The binder covers a surface of helices and adjoining loops on a bacterial DUF3597 domain-containing protein, where nonpolar side chains lie among polar and charged ones. It is a 65-residue minibinder that meets this surface with its first two helices. All structures and binding changes described here come from a computational model, and none has been observed experimentally.

Target sequence: MGLFSKILHSLGFGAKAQSAETAPSTPSAPAAPAGSGTVDVVGKLEGLAAGQPEKLNWRTSIVDLLKLLDLDSSLQARKELASELGCPPEKMGDSAQMNMWLHKTVLQKLAENGGNVPPELLD

Starting binder sequence: SMSRKEMEKYFYIAYDRFRKMIKKNPKVIENIIDGAAKDYEPETEEEKKEFKELGREILLRKLNQ

A model of the two together, with the target as the first chain:
């Protein structure tokens, strides 16, 4: 399982598939269901942050984002995740550039997978 | 371990990334500074204070340009 897949699982991106077969199905109901394309990333992260004694700035820090998800936030783990996501080699040697790129890219990919990510974080 | 020029470069990159958030709510500058300190793990509390003061100075300067 890739490191980004762990992030997806921590935010609940796979939960929809479990509820489809065994839950009592509603008839084809009028409301569009909250599908796999609509995960409340902000709500999940804010809820986790509220439960932490330490202020974790997930909106601005990749280290804090990973800590909030209870994932490995070490430099080595961040380098592996950056490599997995295709970080340019010129940024891999400068942890500041790598971290800023990585934080943006993780959020972009969450949005591509249907997460509600604030547009100002994707720019 | 980081030179002043390296710290300044980081905060210039951070401003460009978070420009819209900073303009909408300048209080976010403190969040950016706190997160950056965690990413770099300054060796002493004095280095941490200096790093944060430099970041605050740069981000406010860029905002007021």

Binder helix 1 lies against target residues A96, Q97, M100, H103, K104 and L121. Helix 2 follows the target from E54 to D64. Every edit is made to the binder and compared with the working design, the best one so far.

The first design changes M to I at position 21, where the helix 1 methionine rests against target R59, E120 and L121. Predicted binding is about the same, and methionine stays. Isoleucine keeps E120 and L121 but loses R59, a contact that appears to matter little.

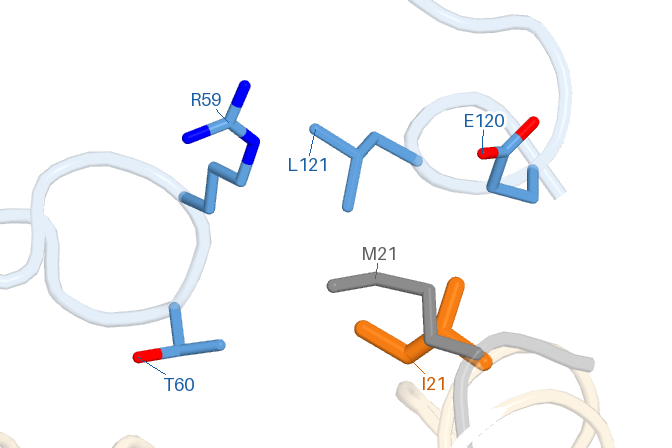
M to I at position 21 beside target R59, E120 and L121, with the old side chain gray, the new one orange and target residues blue. Each close-up shows one of several predicted models, with close polar atoms joined by dashes; the description keeps to bonds found in a majority of the models.

On helix 2, D34 only grazes target N57. The edit D to N at position 34 leaves the prediction essentially level and is not kept. Asparagine makes the same marginal contact, so the charge here probably contributes little.

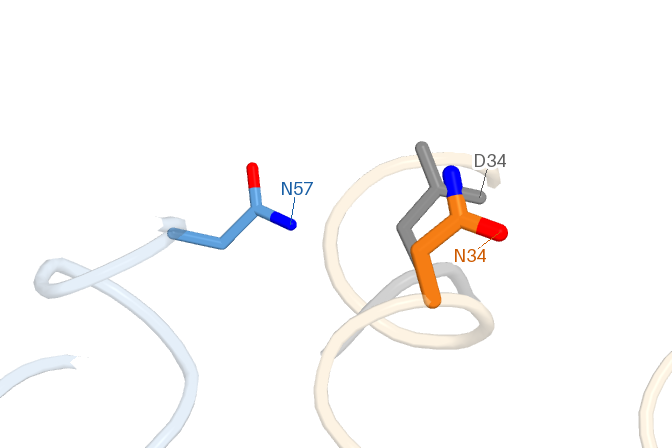
D to N at position 34, with target N57.

Next comes K to H at position 38. The lysine forms salt bridges with target E54 and D64, lies against D64 and hydrogen bonds to the K55 backbone. This design is predicted to bind better and becomes the working design. Histidine hydrogen bonds to E54 and D64 and still rests on D64. Nearby, binder G35 gains a backbone hydrogen bond to target S61, and binder D39 gains contacts with S61 and the V63 backbone. The shorter side chain may let helix 2 settle closer.

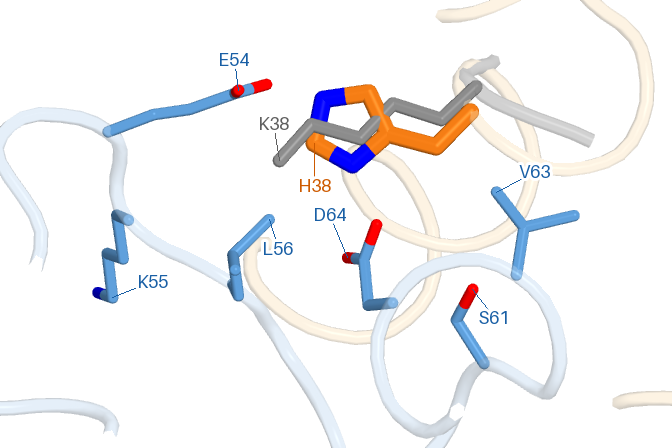
K to H at position 38, with target E54, K55, S61 and D64.

One design combines R to K at position 17, M to Q at position 21 and D to Y at position 39. R17 lies against target H103 and K104 and hydrogen bonds to H103 and the L121 backbone; M21 touches E120 and L121; D39 touches and hydrogen bonds to S61 and V63. The combination comes out behind in the prediction. Lysine keeps the H103 bond and touches M100, but loses K104 and L121. Glutamine trades packing for a bond to the E120 backbone, and tyrosine leaves S61 for R78, S95 and N99. Any of these changes could be responsible.

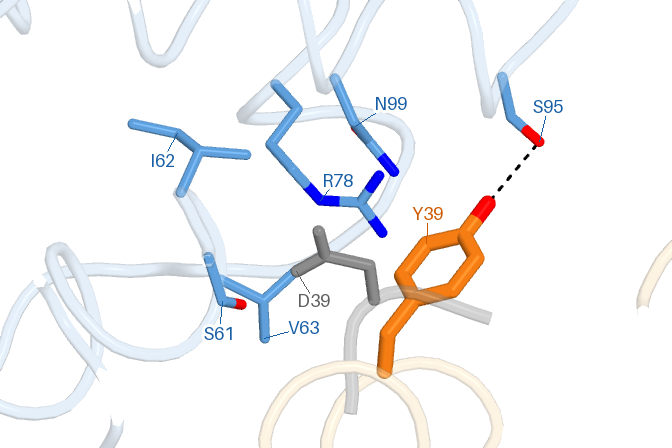
D to Y at position 39, with target S61, V63, R78 and N99.

Another makes R to E at position 17, I to E at position 32 and D to N at position 39. R17 and D39 start with the contacts just described, and I32 rests on target T60. Predicted binding is far worse. The model cannot place this binder reliably, so there are no new contacts to interpret. Reversing one charge and adding another at a packing position are plausible costs, but the edits cannot be separated.

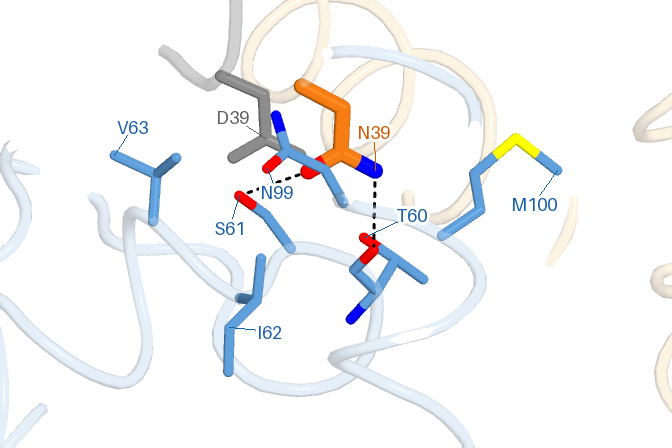
D to N at position 39, with target S61, I62 and V63.

M to I at position 21 returns, now alongside H38, with the methionine touching target E120 and L121. The prediction hardly moves, and methionine is retained. Isoleucine touches only E120, while binder F18 picks up L121, perhaps compensating.

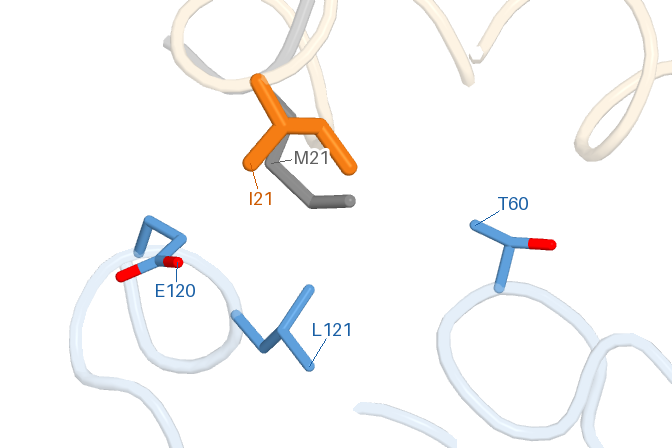
M to I at position 21, with target E120 and L121.

The edit D to H at position 39 replaces the aspartate that engages target S61 and V63. It comes out about even in the prediction and is not carried forward. Histidine keeps the S61 hydrogen bond and the packing on both residues, though not the bond to the V63 backbone. A negative charge therefore seems dispensable.

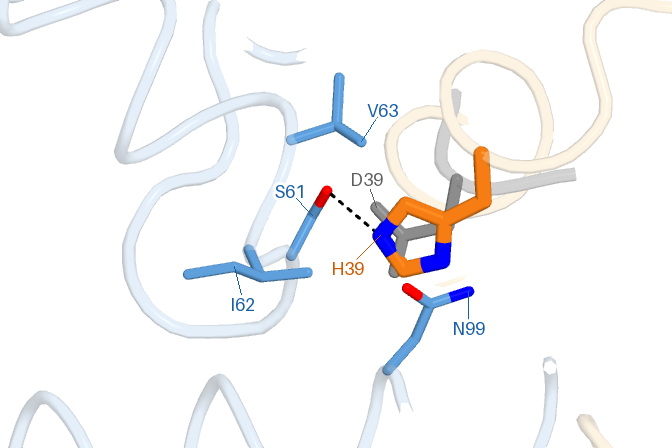
D to H at position 39, with target S61 and V63.

R to D at position 17 is then tried alone, removing the arginine that spans target H103, K104 and the L121 backbone. The design is predicted to bind worse. Aspartate touches only M100, and binder M21 loses target E120. A short acidic side chain probably cannot reach across this patch or donate arginine's hydrogen bonds.

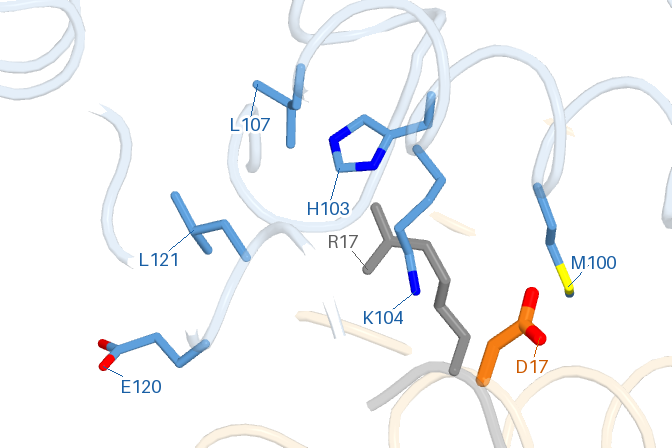
R to D at position 17, with target M100, H103, K104 and L121.

Three helix 1 edits follow together: K to F at position 9, I to R at position 13 and R to Q at position 17. K9 forms a salt bridge with target D94, I13 lies on Q97 and M100, and R17 holds H103, K104 and L121. In the prediction, this design falls behind. Phenylalanine finds no lasting contact, R13 keeps the isoleucine's partners, and glutamine touches only M100. Losing R17 is a likely contributor, although the missing salt bridge may also count.

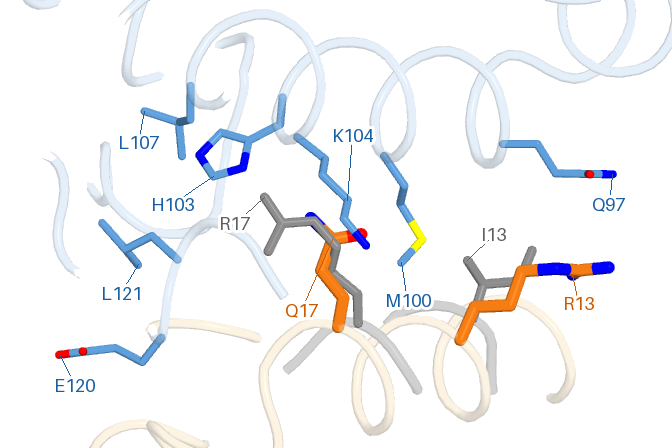
R to Q at position 17 and I to R at position 13, with target Q97, M100, H103 and K104.

D to E at position 34 lengthens the side chain that brushes target N57. Predicted binding is effectively unchanged, so aspartate remains. Glutamate also only skims N57, consistent with a position at the rim of the interface.

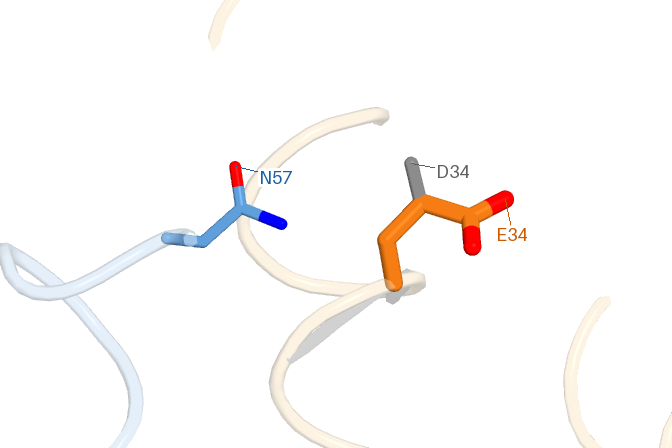
D to E at position 34, with target N57.

Its neighbor changes from G to D at position 35, where the glycine backbone hydrogen bonds to target S61. The model predicts worse binding. Aspartate touches and bonds to S61, but binder H38 loses target D64, and binder D39 loses its S61 bond while gaining a salt bridge with R78. The added side chain seems to crowd a close approach and displace its neighbors.

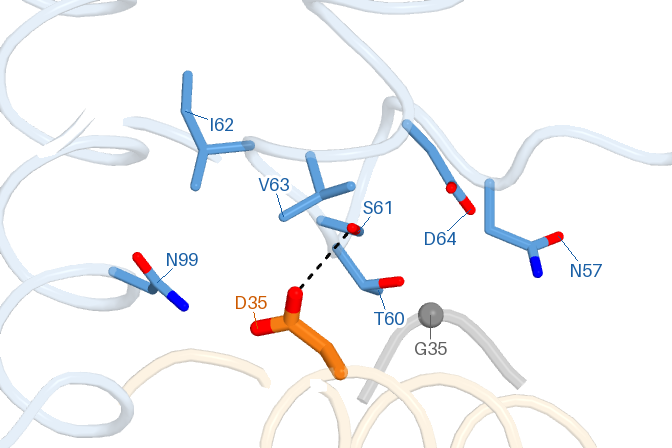
G to D at position 35, with target S61, V63 and D64.

With M-for-R chemistry still untested, the next edit is R to M at position 17, again replacing the contacts with target H103, K104 and L121. It comes out behind in the prediction. Methionine, like aspartate and glutamine, touches only M100. Length and nonpolar packing apparently do not substitute for arginine's hydrogen-bonding tip.

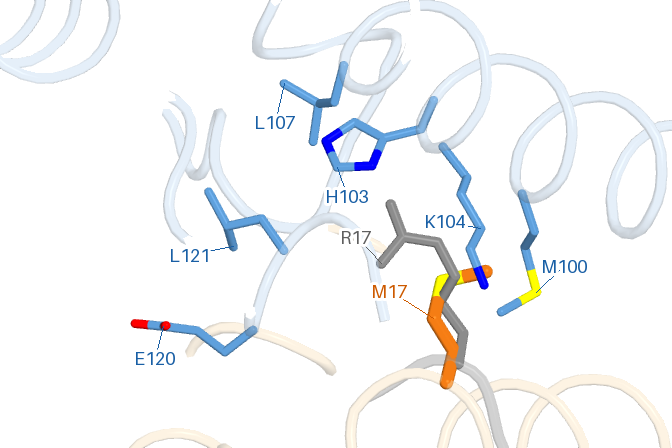
R to M at position 17, with target M100, H103, K104 and L121.

A to P at position 14 alters a helix 1 residue that just reaches target M100. This design is predicted to bind far worse. The proline grazes D123 instead, binder Y10 leaves M100, and binder R17 loses K104 and the L121 backbone. Proline lacks the backbone hydrogen a helix needs, and probably distorts or repositions helix 1.

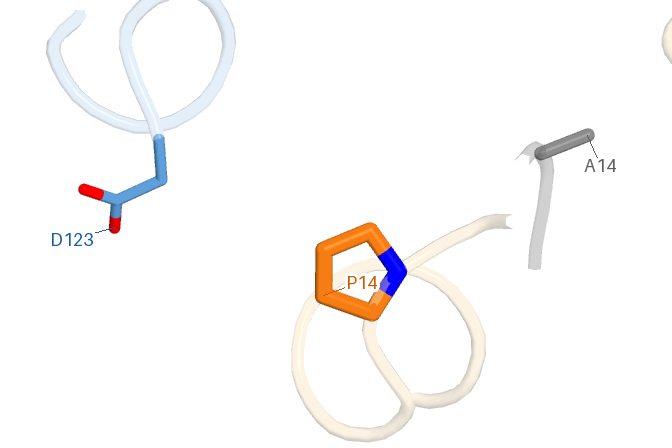
A to P at position 14, with target D123 and the old binder overlaid on the new pose.

The next design joins I to R at position 13, A to L at position 14 and K to E at position 48. I13 rests on target Q97 and M100, A14 scarcely meets M100, and K48, on helix 3, has no persistent target contact. It comes out far ahead in the prediction and becomes the working design, with all three edits. Leucine now packs against M100, R13 keeps Q97 and M100, and E48 makes no lasting contact. Binder F18 gives up M100, and R17 loses its H103 bond but keeps K104 and L121. Fuller packing by leucine is a plausible explanation, though no design isolates it.

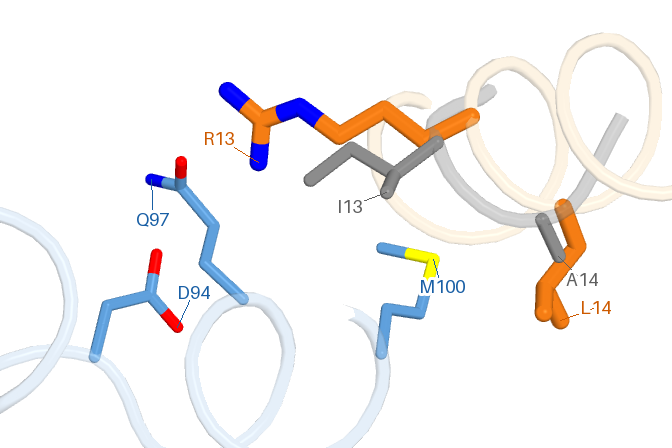
I to R at position 13 and A to L at position 14, with target D94, Q97 and M100.

D to Q at position 39 again replaces the aspartate bonded to target S61 and the V63 backbone. Predicted binding becomes far worse. Glutamine keeps the S61 bond, exchanges the V63 backbone bond for one to I62, and adds packing on I62 and N99. These contacts do not explain the drop, especially as histidine was tolerated in an earlier background.

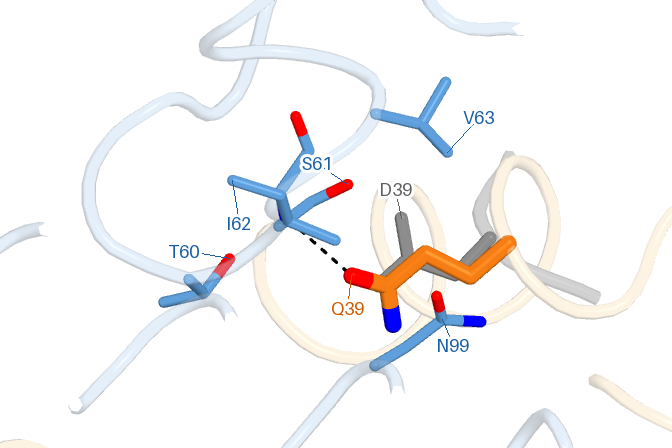
D to Q at position 39, with target S61, I62, V63 and N99.

Another design combines R to F at position 13, G to L at position 35 and D to I at position 39. R13 lies on target Q97 and M100, G35 bonds to S61, and D39 engages S61 and V63. It falls far behind in the prediction, and no dependable placement emerges. Crowding at position 35 and lost side-chain hydrogen bonding at 39 are plausible causes, but no single edit can be blamed.

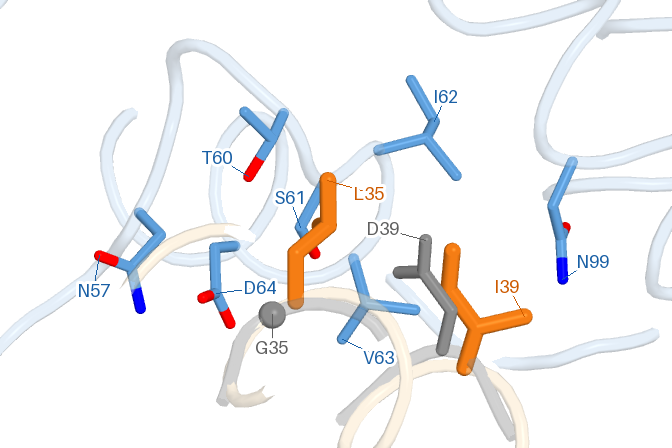
D to I at position 39 and G to L at position 35, overlaid on the earlier design's pose, with target S61, V63 and D64.

The best design overall carries R13, L14, H38 and E48. It is predicted to bind far better than the start, with a confidently modelled interface.

Final binder sequence: SMSRKEMEKYFYRLYDRFRKMIKKNPKVIENIIDGAAHDYEPETEEEEKEFKELGREILLRKLNQ

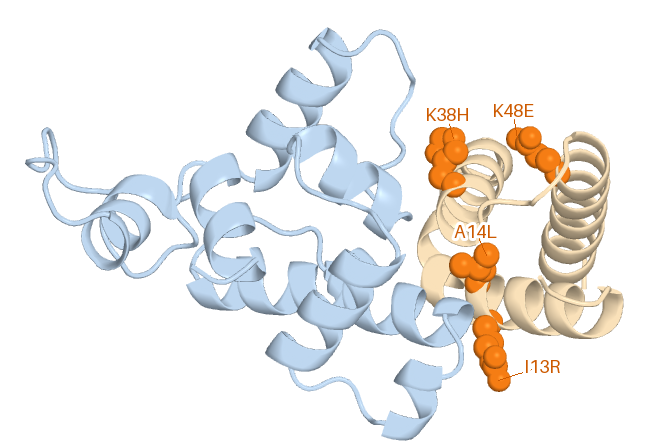
The whole final complex, with the target pale blue, the binder pale orange and side chains that differ from the start as orange spheres.

The predictions favor an unbroken helix 1 that covers target M100 with binder Y10, R13 and L14, although the last two improved the design only as part of a group of edits. Position 17 prefers arginine, reaching target K104 and the L121 backbone, while position 21 accepts methionine or isoleucine. On helix 2, they favor glycine at 35 beside target S61, histidine at 38 against D64, and aspartate at 39 bonding to S61 and V63, with histidine tolerated there in the one background tried. Position 34 accepts similar polar residues. They disfavor proline at 14, replacing R17, adding bulk at 35 and glutamine at 39, even when an edit adds contacts.